A tyrosine on a helix of bacterial serine hydroxymethyltransferase, with lysines on either side, marked the site for this 66-residue helical minibinder. Every structure and effect on binding described here came from computation, not from experiment.

Target sequence: MLRTLASELISHGFSIVSGGTDNHIVMVDLRSKNLTGKQFEKALEYVGITVNKNVIPDDPQSPFVTSGVRIGLTSISQRGLKEKEVIQIAGIMNKVAENIDNKEVLDECKAEAQELISKFPLYPEGYFED

Starting binder sequence: SSEEKEKIFKKLVKETIEKLEELKYKIKNNSEDREFYEMRYEVLYEGLEEAIKNKSIKLLEMLLSQ

Computed backbone of the complex, before any changes:
């Protein structure tokens, strides 16, 4: 699960921070996408994917902006998502990253994420927004 | 030079403010899309505040390049 998410994000051109796959998290360096952590966190929240902005090693941005996000995999496992769904989530995340200011594309991502989530109900904690 | 960087910074701040005003107009006039434009406004507004605090040309360039 963790390696699948990290590997798939790398295939989309994201950078994964060394050790970011430890302790059930994936930490992503967004400088390769020319995005800030705050930017990506809020865009993903809009489409219904919860991540948290996080500083990276030698981060050029302030802690309030950051150059990275961290993705916890506990809620993914609790929902019963498998490798196929993780690959789909990574694809949605990349589409958001490449279209950060494109409302029509982000609305498509939101609909896709909602359809995926509807098949895999979550406990109240860590719930993805539909 | 330091003078050139300051001119670039002021230009980017002005461009950022103009984009914030466009987003405010869209928020006021577009109830169906308000959530999206409010999200974009929040990111850009907070980014501008951080860029001014830290005099960060790079942050403004990243925010405006989308």
């Amino acid at each position: 699960m963790l390696r699948t998410l990290a590997s798939e994000l790398i295939s989309h051109g994201f950078s994964i921070v060394s050790g970011g796959t430890d302790n059930h998290i994936v930490m992503v360096d967004l400088r390769s996408k020319n995005l800030t952590g705050k930017q990506f966190e809020k865009a993903l929240e809009y489409v219904g994917i919860t991540v948290n902005k996080n500083v990276i090693p030698d981060d050029p941005q302030s802690p309030f902006v950051t150059s990275g996000v961290r993705i916890g995999l506990t809620s993914i496992s609790q929902r019963g998502l498998k490798e196929k769904e993780v690959i789909q989530i990574a694809g949605i995340m990349n589409k958001v990253a490449e279209n950060i200011d494109n409302k029509e594309v982000l609305d498509e991502c939101k609909a896709e994420a909602q359809e995926l989530i509807s098949k895999f109900p979550l406990y109240p904690e860590g719930y993805f927004e539909d | 030079s330091s003078e050139e960087k300051e001119k670039i910074f002021k230009k980017l701040v002005k461009e950022t403010i103009e984009k914030l005003e466009e987003l405010k107009y869209k928020i006021k006039n577009n109830s169906e899309d308000r959530e999206f434009y409010e999200m974009r406004y929040e990111v850009l507004y907070e980014g501008l505040e951080e860029a001014i605090k830290n005099k960060s040309i790079k942050l403004l360039e990243m925010l405006l390049s989308q």

That tyrosine, the target's Tyr46, lay against Glu35, Phe36 and Met39 of the binder's second helix. Binder carboxylates paired with the target's Lys38, Lys42, Lys103 and Lys110, while binder Lys19 and Arg40 met the target's Asp101. The third helix rested on target loops around Asn34 and Val65. Substitutions were always in the binder, and each mutant was built on and compared with the template, the best design up to that point.

Against the starting template, Lys58Glu was predicted to win on binding. In the third helix, the lysine had grazed the target's Asn34, and the glutamate brushed Pro60 and Gln61 instead. Such faint contacts did not explain the gain, though less positive charge may have suited a lysine-rich site. Glu58 was carried forward.

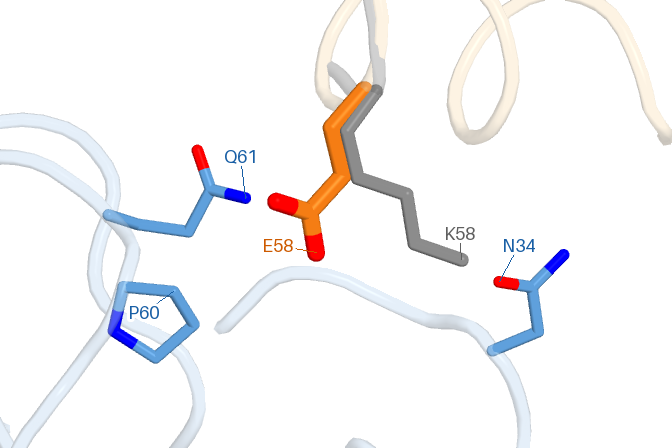
Lys58Glu near the target's Asn34, Pro60 and Gln61, with the old side chain gray, the new one orange and target residues blue. In every panel, a dashed line is a polar contact in that particular model; the text counts only contacts that most of the models share.

There was reason to expect that Glu46Ser made binding weaker. The second-helix glutamate had formed a salt bridge with the target's Lys38, which the short, uncharged serine scarcely reached. Losing that charge pair was the likely cost.

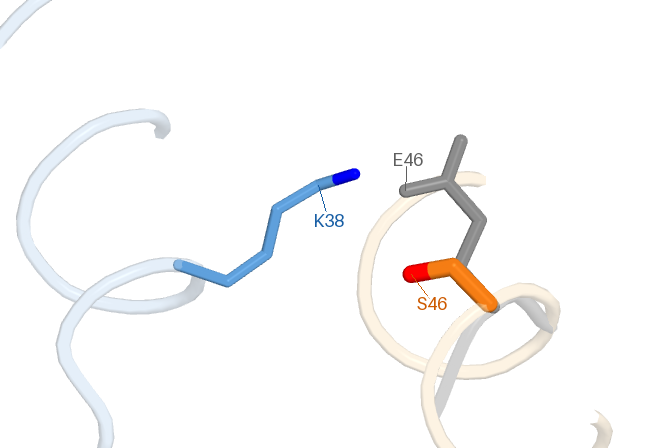
Glu46Ser beside the target's Lys38.

I'd call Glu35Gln + Glu42Lys a heavy loser for predicted binding. Glu35 had lain against the target's Tyr46 and paired with Lys110, and Glu42 had paired with the target's Lys42. The mutant could not be placed reliably on the target. Neutralizing one acid and reversing another plausibly spoiled the charge match, but their shares were inseparable.

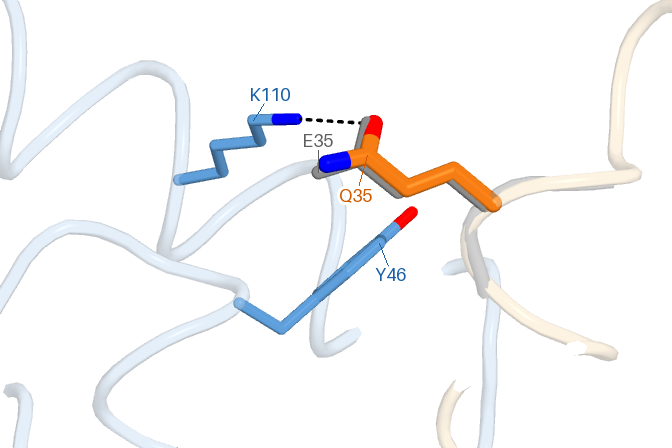
Glu35Gln with the target's Tyr46 and Lys110.

For Glu42Arg, the computed binding outlook was negative. It put a positive charge where the glutamate had bridged to the target's Lys42. Repulsion was a reasonable inference, though the mutant's position was too uncertain to show it.

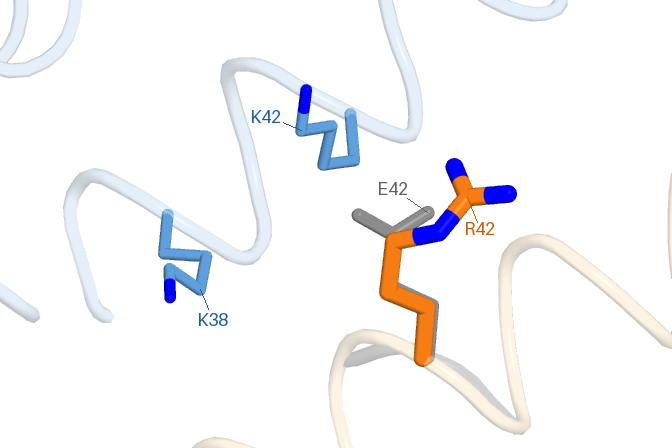
Glu42Arg with the target's Lys38 and Lys42.

Against the template, Ser2Glu roughly tied on predicted binding. Neither side chain, at the start of the first helix, kept any contact with the target, so a negative charge this remote apparently mattered little. The template kept Ser2.

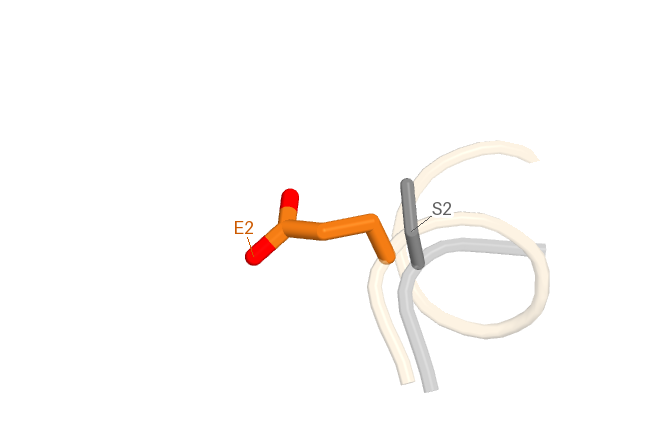
Ser2Glu, with no target residue near enough to draw.

Leu59Arg could be expected to make binding much weaker. The third-helix leucine had packed against the target's Val65, and with arginine no dependable complex emerged. A long, charged side chain probably fitted this nonpolar contact poorly.

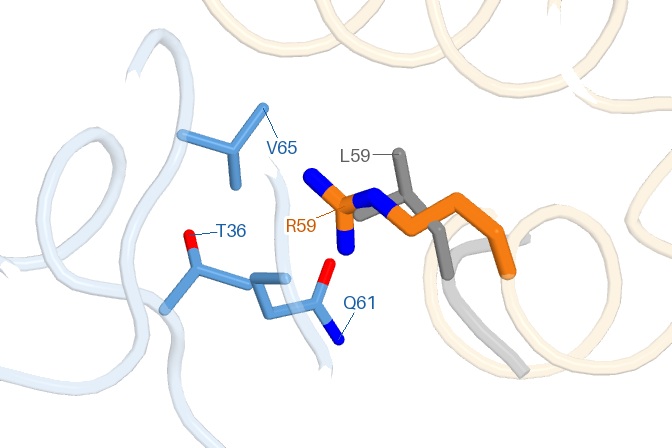
Leu59Arg with the target's Thr36, Gln61 and Val65.

I'd call Phe36Tyr a loser for modelled binding. The phenylalanine had nestled among the target's Tyr46, Asp101, Lys103 and Leu106. Tyrosine kept these contacts except Asp101, and binder Arg40 lost its salt bridge to that same aspartate, although binder Gln66 gained packing against the target's Gln39. The added hydroxyl may have unsettled the fit around Asp101.

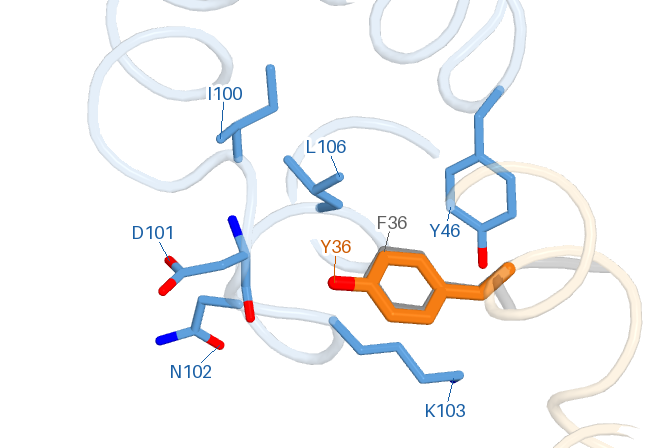
Phe36Tyr among target residues including Tyr46, Asp101, Lys103 and Leu106.

Arg40Leu had a strongly negative predicted binding outlook. From the second helix, the arginine had both leaned on the target's Asp101 and formed a salt bridge with it. Leucine offered neither the charge nor the reach, which probably explained why no trustworthy arrangement was found.

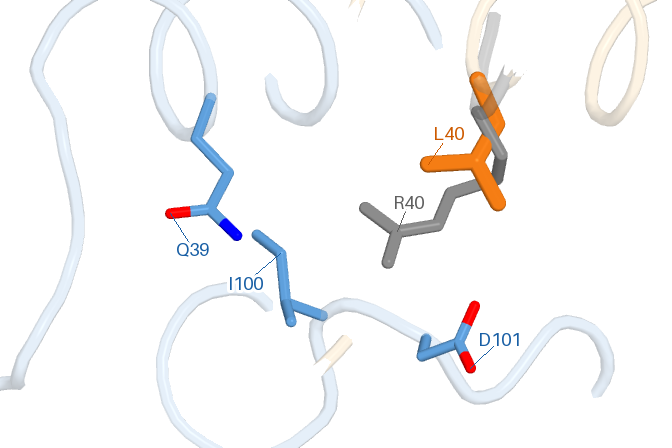
Arg40Leu, laid onto the template's pose, with the target's Gln39, Ile100 and Asp101.

Against the template, Ile17Lys + Gln66Asn likely won on binding, by the calculation. First-helix position 17 had no lasting target contact either way. At the C-terminus, the glutamine had hydrogen-bonded to the target's Gln39, whereas the shorter asparagine bonded to the backbone of Asn34, and both packed against Ile100. A backbone partner might be the steadier anchor, but neither substitution was tested alone. Both entered the template.

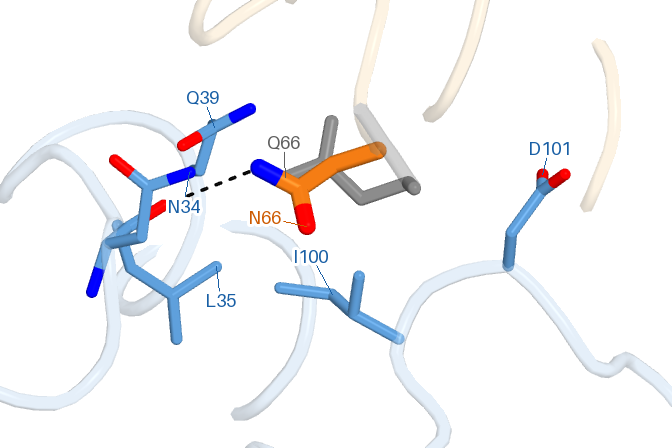
Gln66Asn among target residues including Asn34, Gln39 and Ile100.

There was reason to expect that Glu42Val + Val43Ala + Leu63Phe made binding far weaker. Glu42 had paired with the target's Lys42, Val43 had packed against Gln39 and Lys42, and Leu63 had made no consistent target contact. The mutant's placement was unresolved. Lost charge and packing could both have contributed, as could the bulkier residue at 63.

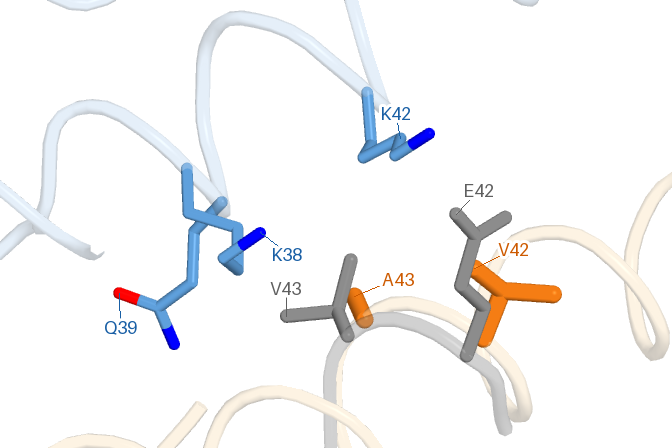
Glu42Val + Val43Ala with the target's Lys38, Gln39 and Lys42.

I'd call Ser56Asp a loser for predicted binding. The serine, in the loop before the third helix, had no regular target partner, and the aspartate only skimmed the target's Gln61. The contacts left this result unexplained, but added negative charge was evidently no universal help.

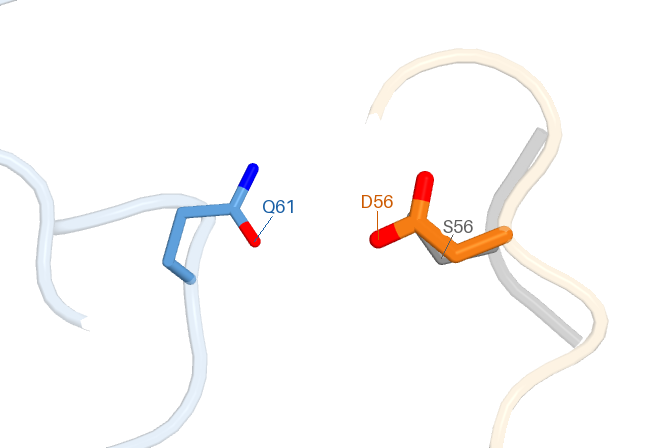
Ser56Asp near the target's Gln61.

For Asp33Gly, the modelled binding outlook was positive. The aspartate, early in the second helix, had packed and formed a salt bridge with the target's Lys103, which glycine hardly touched. However, binder Tyr37 now packed against Lys103, Phe36 reached the target's Asn102, and Lys19 regained its starting salt bridge with Asp101. Removing a side chain may have let its neighbours settle closer, outweighing the lost charge pair. Gly33 joined the template.

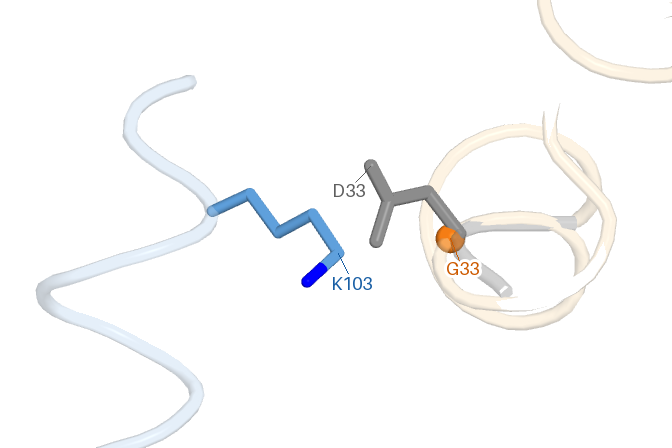
Asp33Gly beside the target's Lys103.

Against the template, Glu35Asp + Glu46Lys + Leu59Ala was predicted to lose badly on binding. It shortened the acid serving the target's Tyr46 and Lys110, reversed the charge facing Lys38, and trimmed the side chain covering Val65. No convincing complex resulted, and any of these changes could have been responsible.

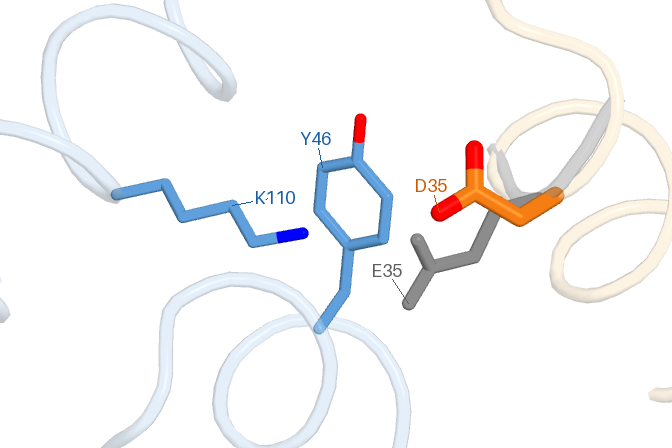
Glu35Asp, laid onto the template's pose, with the target's Tyr46 and Lys110.

Glu32Met + Glu42Ser could be expected to make binding much weaker. Glu32, near the start of the second helix, had only grazed the target's Lys103, while Glu42 had bridged to the target's Lys42. The mutant had no reliable placement. Losing acids opposite lysines was a plausible cause, but neither substitution could be singled out.

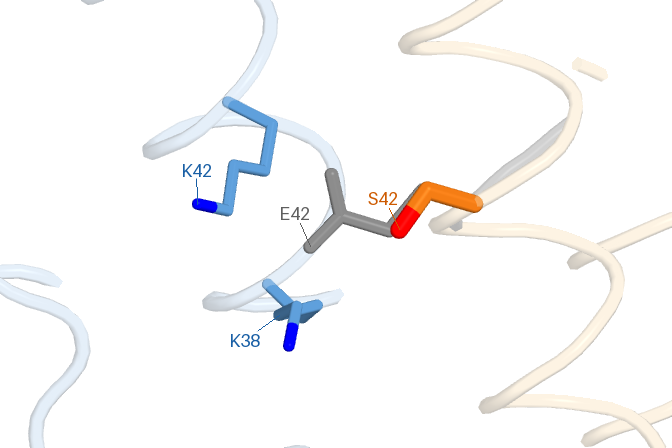
Glu42Ser, laid onto the template's pose, with the target's Lys38 and Lys42.

I'd call Arg40Met + Glu50Lys a heavy loser for computed binding. Arg40 had paired with the target's Asp101, and Glu50, late in the second helix, had hydrogen-bonded to Ser62 and packed against Ser62, Phe64 and Val65. The mutant's position was again uncertain. Removing the arginine might have sufficed, as Arg40Leu suggested, leaving the effect of Lys50 unknown.

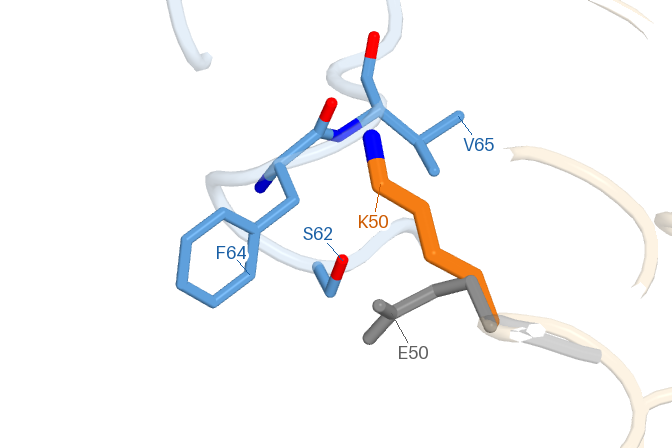
Glu50Lys, laid onto the template's pose, with the target's Ser62, Phe64 and Val65.

Glu46Leu + Glu50Asp + Leu59Phe had a strongly negative predicted binding outlook. Leu46 gave up the salt bridge to the target's Lys38. Asp50 kept the Ser62 hydrogen bond and Val65 contact but lost its other packing, while Phe59 spread from Val65 onto Thr36 and Gln61. Elsewhere, binder Lys19, Tyr37 and Met62 lost contacts with the target's Asp101, Lys103 and Leu35, respectively. The missing charge pair probably hurt, and the larger ring may have shifted the binder.

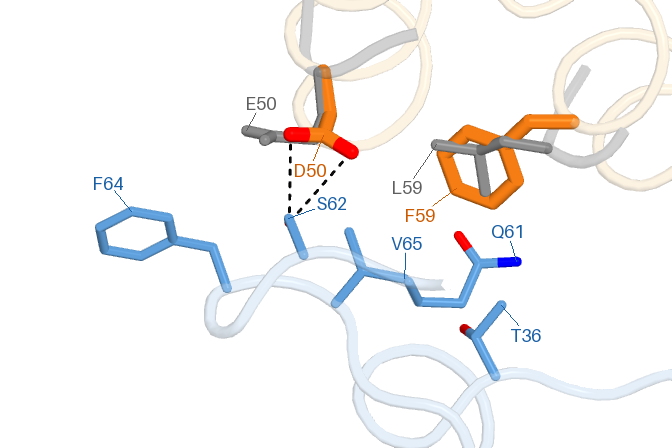
Glu50Asp + Leu59Phe with the target's Thr36, Gln61, Ser62, Phe64 and Val65.

Against the template, Ser31Pro + Glu50Asp + Ser65Ala was predicted to win on binding. Position 31 stayed clear of the target. Asp50 again held the target's Ser62 and Val65 while releasing Phe64, and Ala65 gave up the serine's hydrogen bond to Asn34. These contacts did not explain the gain. Proline often suits a helix start and alanine favors helices, so the binder itself may have been steadier. All were kept, with none individually credited.

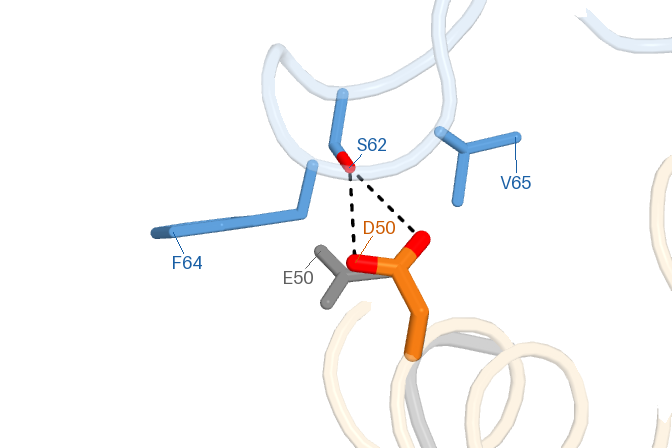
Glu50Asp with the target's Ser62, Phe64 and Val65.

There was reason to expect that Glu32Ile made binding far weaker. The glutamate had merely brushed the target's Lys103, yet the mutant yielded no credible complex. So faint a contact could not account for this. An acid here may have stabilized the helix start or attracted the lysine from a distance, which would also fit the earlier mutant containing Met32.

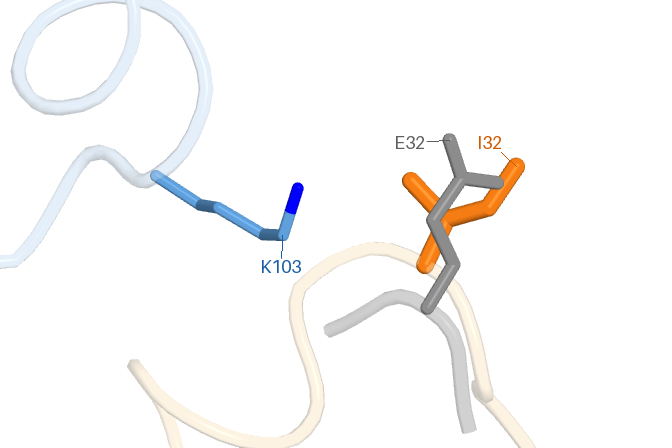
Glu32Ile, laid onto the template's pose, near the target's Lys103.

The best design overall carried Ile17Lys + Ser31Pro + Asp33Gly + Glu50Asp + Lys58Glu + Ser65Ala + Gln66Asn. Its predicted binding was far better than the starting design's, and its interface was modelled with confidence.

Final binder sequence: SSEEKEKIFKKLVKETKEKLEELKYKIKNNPEGREFYEMRYEVLYEGLEDAIKNKSIELLEMLLAN

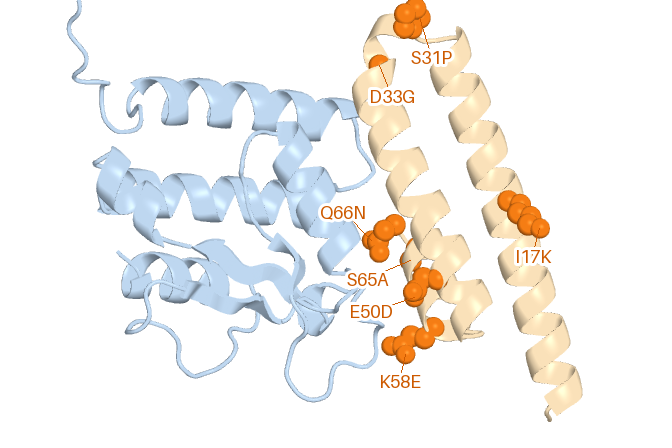
The final complex, with the target pale blue, the binder pale orange and side chains that differ from the start as orange spheres.

The predictions favored a nonpolar center, with binder Phe36, Met39 and Val43 covering the target's Tyr46, Leu106, Ala43 and Gln39, and Leu59 and Met62 on the loops at Val65 and Leu35. Around it, they favored Arg40 opposite the target's Asp101, Glu46 opposite Lys38 and Glu35 opposite Lys110, though Glu35 was never changed alone. Glutamates at binder positions 32 and 42 also appeared worth keeping, despite having no firm contact in the final model. The best design used glycine at 33, with Tyr37 against the target's Lys103, an acid at 50 for Ser62, and asparagine at 66 for the Asn34 backbone.

The predictions argued against positive charge at binder positions 42 and 59, a hydroxyl on the ring at 36, aspartate at 56, and uncharged replacements at 32, 40 and 46. They favored matched charges around the nonpolar center, but not keeping every salt bridge where closer packing could take its place.